Side-chain substitutions in a minibinder against a flavin reductase-like protein

A phenylalanine lies among the valines, leucines and isoleucines of a group of β-strands on the target, a flavin reductase-like domain-containing protein from Actinomycetes. An 80-residue minibinder lays its third helix over this nonpolar surface and pairs a short strand with one of the target's, while its first two helices supply further contacts. All structures and binding effects described here are inferred by computation, and none has been measured.

Target sequence: MARLAAPVTVVTAWDAEGRARAFTASAVCSLSADPPLLLVCLARSSRAHEVFTGADRFLVNVLGHEQAAAAQDFAGPDRTAAEASLVPLELGLPGLPDASARFACTGRQVLPGGDHSILTGRLEAVAISDAPPLIHHRRGWHRPVPVS

Starting binder sequence: DAEVTAEVARLKRGLIRDFKRYLRANGLAEERIAPDGTRRFSREDLENPAILAFVNLYLFLLFAGAAIIAERRRRRRARQ

Each variant makes one substitution in the binder and is compared with the current lead, the best design up to that point. The starting binder is the first lead.

1. L59A, in the third helix, is computed to be unfavorable. The leucine rests against target L38 and F103, the phenylalanine introduced above, whereas alanine reaches only F103. Binder F63 picks up contacts with target L38, V62 and F103, but binder L46 loses touch with target V126. The neighboring ring apparently cannot make up for the nonpolar bulk removed from position 59, and the leucine stays.

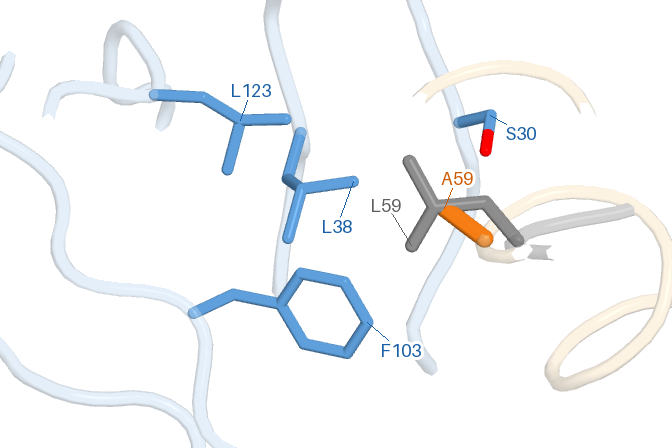
L59A, with the old side chain in gray, the new one in orange and target S30, L38, F103 and L123 in blue. Only one of the repeated predictions is pictured each time, with dashes for its possible hydrogen bonds; the text goes by what most predictions agree on, which may be fewer bonds.

2. L59V, at the same position, is computed to be neutral. Valine keeps the contact with target F103 and trades target L38 for S30, while binder F63 gains target V62 and F103. Since valine and alanine both lose L38, that loss alone does not explain alanine's result. A branched nonpolar side chain may simply fill enough of the space. A tie leaves the current lead in place.

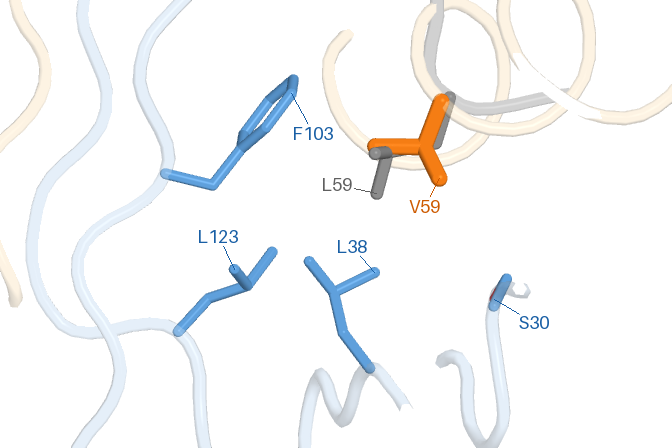
L59V beside target S30, L38, F103 and L123.

3. N56V, about a helical turn earlier, leaves predicted binding essentially unchanged. Asparagine lies against A33 in a target loop and forms a hydrogen bond to its backbone. Valine preserves the packing but cannot form the bond, and binder T38 also loses target A127. The hydrogen bond seems to add little, as often happens when polar groups must give up water in order to pair.

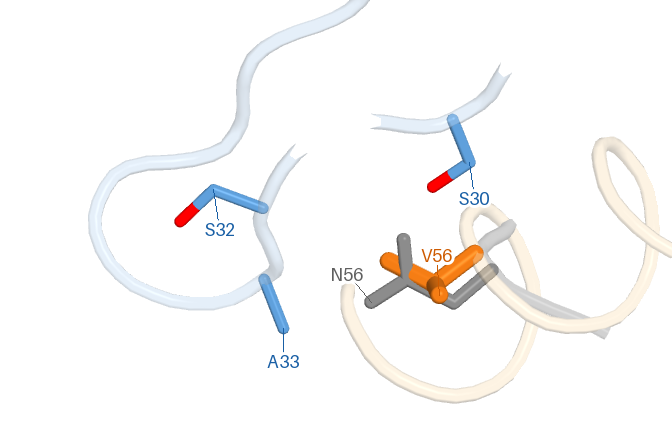
N56V with target S30, S32 and A33.

4. L52Y, near the start of the third helix, gives a poorer predicted binder. Leucine sits against D34 and P36 of the same target loop. Tyrosine contacts target A33 and P36 and forms a hydrogen bond to the backbone of target S32. Around it, binder N56 leaves target A33 to bond with S30, binder L59 loses target L38, and binder Y58 gains target A101. The larger ring plausibly disturbs the local fit by more than the new hydrogen bonds repay, and it is not kept.

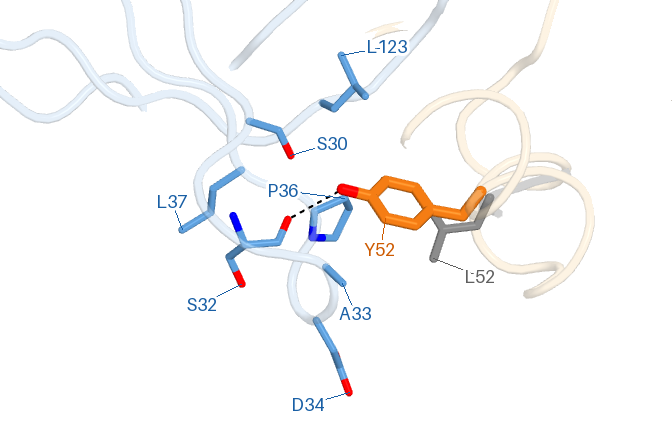
L52Y among target S30, S32, A33, D34 and P36.

5. R40Y, in the binder's strand, is neither a better nor a poorer predicted binder. Arginine forms a salt bridge with target E90 but also lies near the positive charge of target R102. Tyrosine removes both the attraction and the repulsion, which may roughly cancel, and still touches target A127. Binder K12 gains a hydrogen bond to the backbone of target S100, while binder T38, F41 and L46 lose their packing against target S129, V126 and E124, respectively. The current lead keeps arginine.

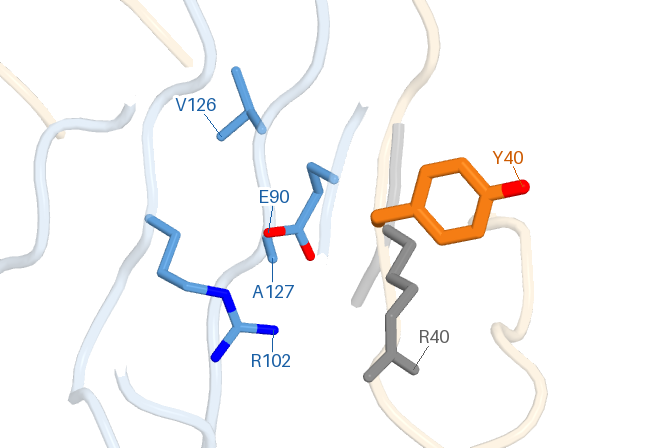
R40Y near target E90, R102, V126 and A127.

6. L59G is computed to be strongly unfavorable. The leucine that touched target L38 and F103 is gone, and the binder can no longer be placed reliably on the target, so its new contacts are unknown. Glycine offers no side chain for packing and tends to destabilize helices, and either effect could contribute. The series suggests that position 59 needs a minimum of nonpolar bulk: valine suffices, alanine falls short and glycine falls far short.

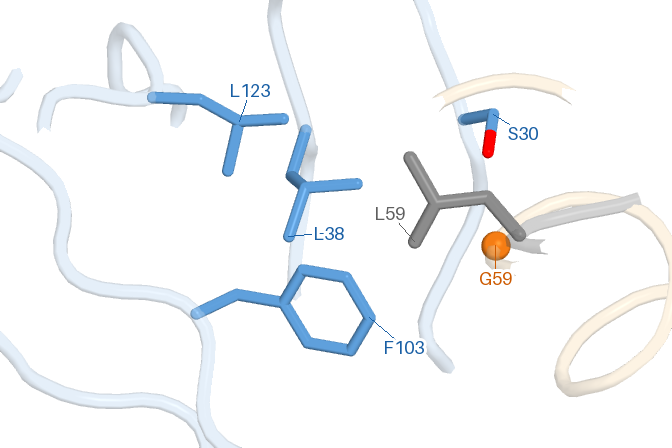
L59G with target S30, L38, F103 and L123.

7. L46A, in the second helix, makes a much poorer predicted binder. In the current lead, this leucine lies across target L123, E124 and V126, next to the stretch where binder and target backbones pair. The alanine variant yields no dependable bound arrangement to inspect. A reasonable inference is that leucine anchors this end of the interface and that a methyl group is too short to do so.

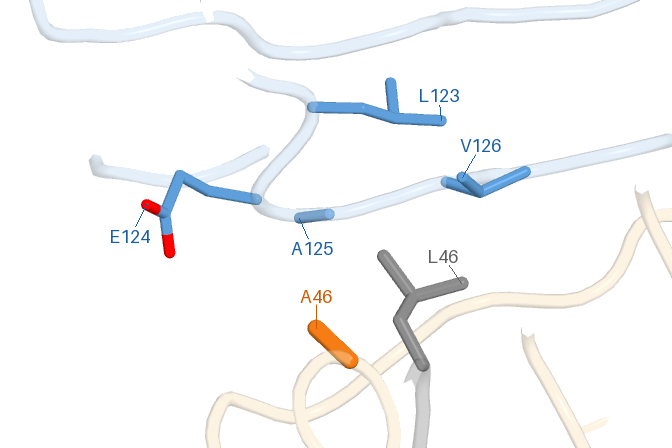
L46A laid onto the earlier design's pose, with target L123, E124, A125 and V126.

8. R74F, toward the far end of the third helix, has no appreciable computed effect. Arginine has no consistent partner on the target, and phenylalanine only grazes target A2. A large nonpolar group is expected to help when it can be buried, and this position seems too peripheral for that. The starting binder remains the current lead.

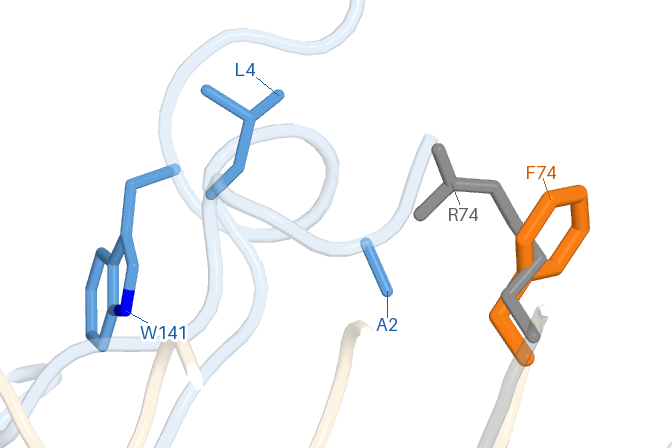
R74F with target A2, L4 and W141.

9. A66P, in the third helix, is computed to be favorable. Alanine touches only target A5, whereas proline reaches both A5 and I135. Binder A67 gains a backbone-to-backbone hydrogen bond with target A5, and binder F63 adds target V62 and F103, although binder V55 loses target V126. Proline usually strains a helix because it lacks an amide hydrogen, but here its ring and a possible local change in backbone shape appear to improve the fit. A66P is carried forward in the new lead.

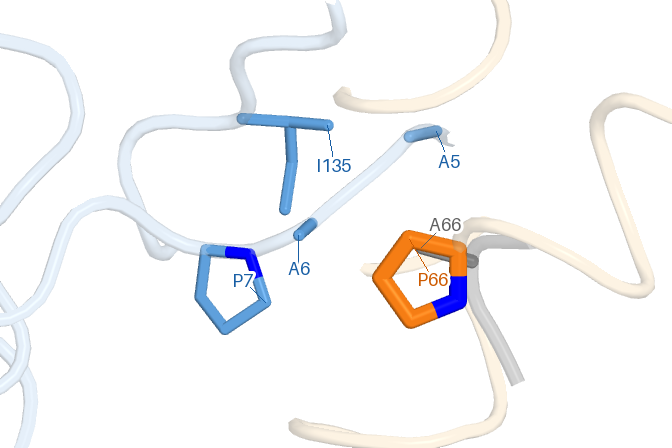
A66P beside target A5, A6, P7 and I135.

10. Y58I, also in the third helix, produces a much better predicted binder. Tyrosine contacts target F103 and I128, and isoleucine keeps only I128. Binder V55 regains target V126 and binder K12 adds a hydrogen bond to the backbone of target S100, while binder L62 loses target V62. These modest changes do not fully explain so large a gain. Possibly the bulky ring props the helix away from the target strands, and a compact side chain lets it settle. The current lead now carries Y58I/A66P.

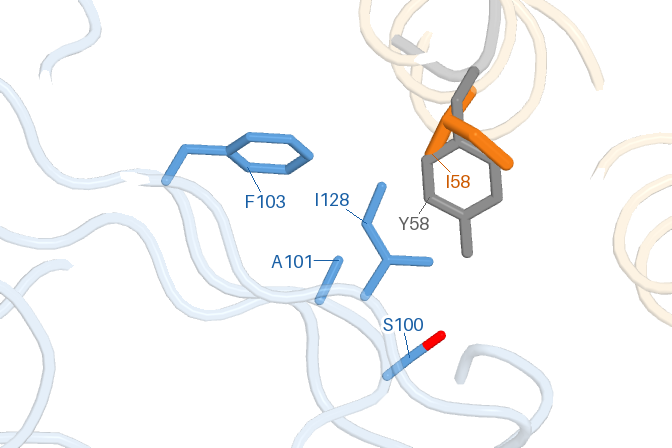
Y58I among target S100, A101, F103 and I128.

11. With L62I, a turn further along the helix, predicted binding stays level with the current lead. Leucine touches target F103 and P133, while isoleucine, which branches closer to the backbone, meets target P7 and V62 instead. One set of nonpolar contacts seems to replace another of similar worth, and leucine is retained.

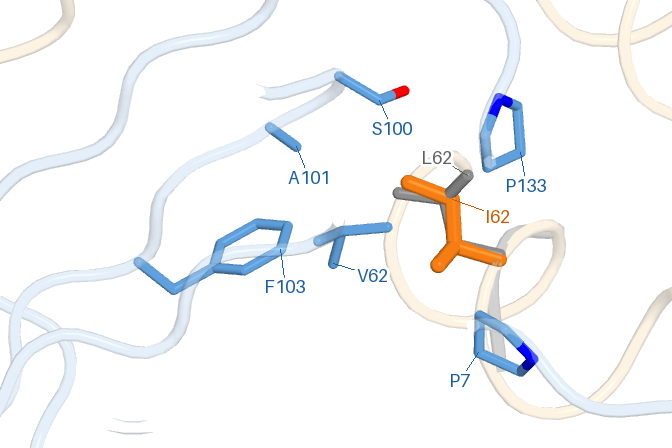
L62I with target P7, V62, F103 and P133.

12. L62Y is computed to be neutral as well. Tyrosine keeps target P133, exchanges target F103 for V62 and A101, and forms a hydrogen bond with target S100. Binder K12 meanwhile loses its bond to the backbone of that serine. Position 62 appears to have room for several shapes, with gains and losses roughly balancing, so the current lead stands.

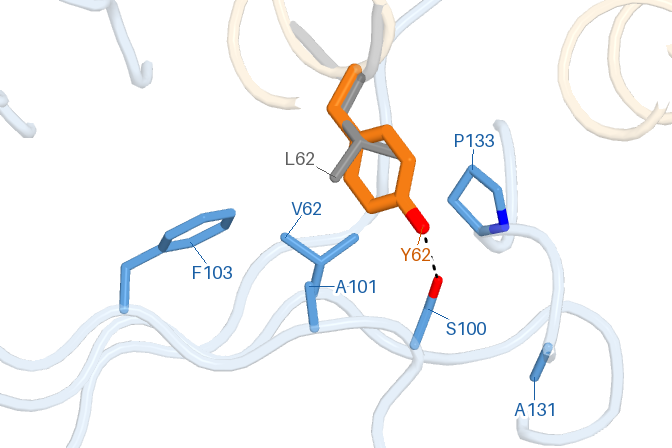
L62Y with target V62, S100, A101, F103 and P133.

13. R39L, in the binder's strand, is a better predicted binder. Both residues make the backbone hydrogen bond to target I128, but leucine gives up arginine's salt bridge with target D130. Binder K20 takes up D130, a pairing also seen in the starting design, and binder I16 comes into contact with target I128. The arginine's charge may be dispensable when lysine can serve the same aspartate, and leucine may help the first helix pack more closely. The current lead becomes R39L/Y58I/A66P.

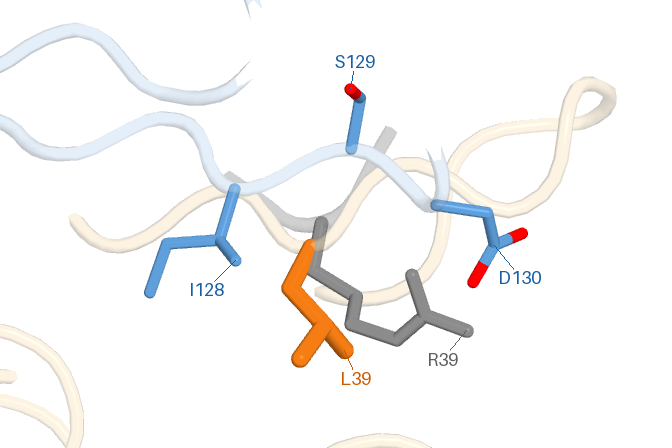
R39L alongside target I128, S129 and D130.

14. I58V makes little difference to predicted binding. Valine is one carbon smaller than isoleucine yet still rests against target I128, and the surrounding contacts hold. This fits the idea that position 58 suits a compact, branched aliphatic residue better than tyrosine, with the exact length mattering little. Isoleucine stays.

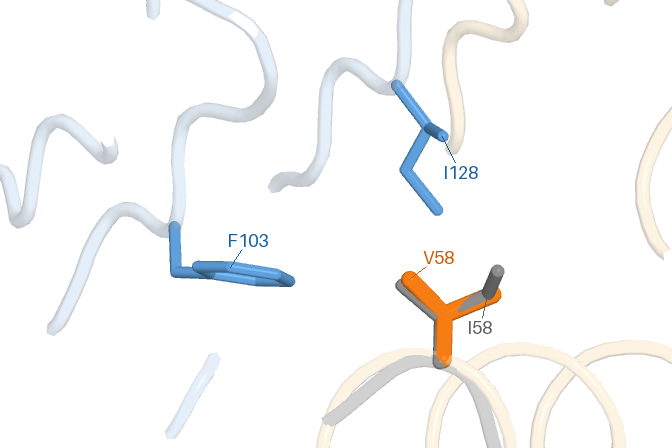
I58V next to target F103 and I128.

15. F41E, in the binder's strand, is computed to be unfavorable. Phenylalanine both pairs its backbone with target V126 and packs against that residue. Glutamate preserves the backbone hydrogen bond but loses the packing. The likely cost is that a nonpolar ring gives way to a charge with no partner on the target, and the substitution is not kept.

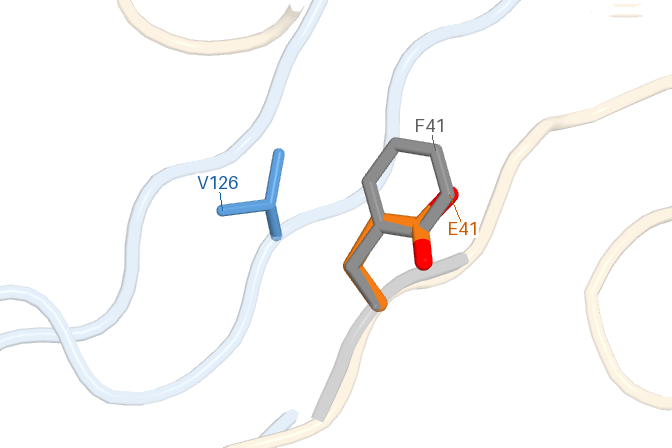
F41E beside target V126.

16. K12D, in the first helix, comes out about even with the current lead in predicted binding. Lysine forms hydrogen bonds with the side chain of target S100 and the backbones of target S100, S129 and A131. Aspartate loses them all and touches target P133 instead, while binder L39 gains packing against target I128. The contacts do not readily explain this tolerance, though exposed hydrogen bonds compete with water and may be worth little overall. Lysine is retained.

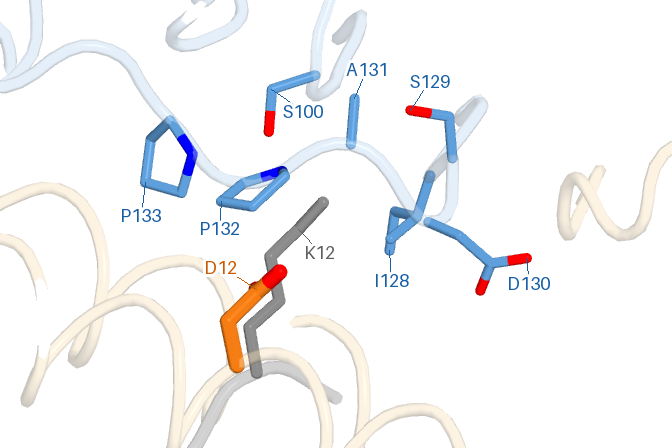
K12D among target S100, S129, A131 and P133.

17. F63I, in the third helix, is computed to be neither favorable nor unfavorable. Phenylalanine spans target P7, V28, V62 and F103, of which isoleucine reaches only V28. Binder L62 also loses target F103, while binder V8 gains target I135. A smaller nonpolar residue seems adequate here despite its shorter reach, and the current lead is unchanged.

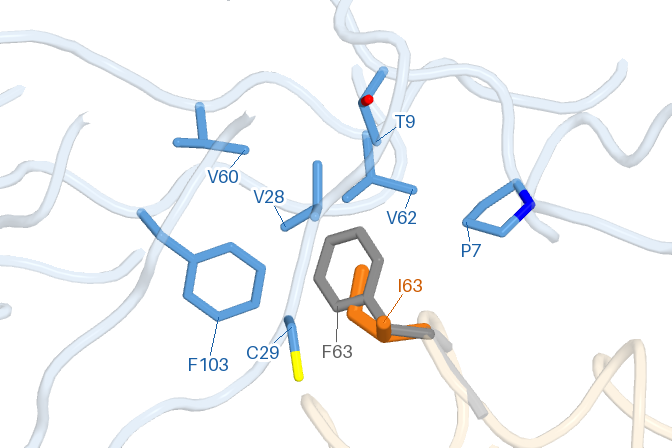
F63I with target P7, V28, V62 and F103.

The best design overall is R39L/Y58I/A66P, a much better predicted binder than the starting design, with a confidently modelled interface.

Final binder sequence: DAEVTAEVARLKRGLIRDFKRYLRANGLAEERIAPDGTLRFSREDLENPAILAFVNLILFLLFAGPAIIAERRRRRRARQ

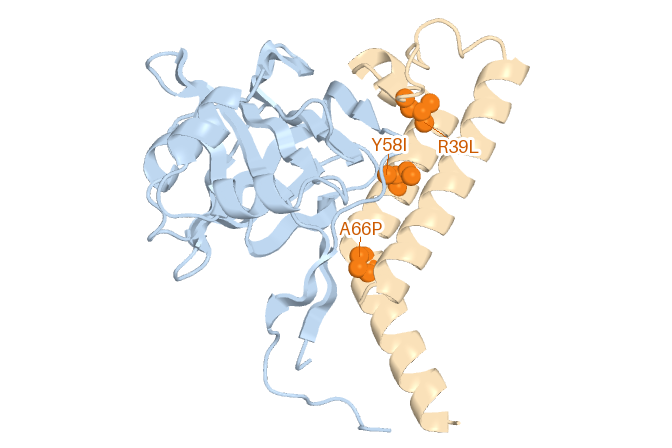
The whole final complex, with the target in pale blue, the binder in pale orange and the side chains of R39L/Y58I/A66P as orange spheres.

For this target, the predictions favor backbone pairing supported by well-fitted nonpolar side chains. Binder positions 39, 41 and 43 bond to the backbones of target I128, V126 and E124. Along that stretch, leucine is preferred to arginine at binder position 39, phenylalanine to glutamate at 41, and leucine strongly to alanine at 46. In the third helix, the favored residues are leucine at 52 against the target loop, isoleucine or valine at 58 against target I128, leucine or valine at 59 against target F103, and proline at 66 against target A5 and I135.

Binder positions 62 and 63 accept the other sizable hydrophobic residues tried, and the polar side chains at 12, 40, 56 and 74 can each be replaced with little computed effect. The predictions argue against trimming position 46 to alanine or 59 to alanine or glycine, placing tyrosine at 52 or 58, and putting a negative charge at 41.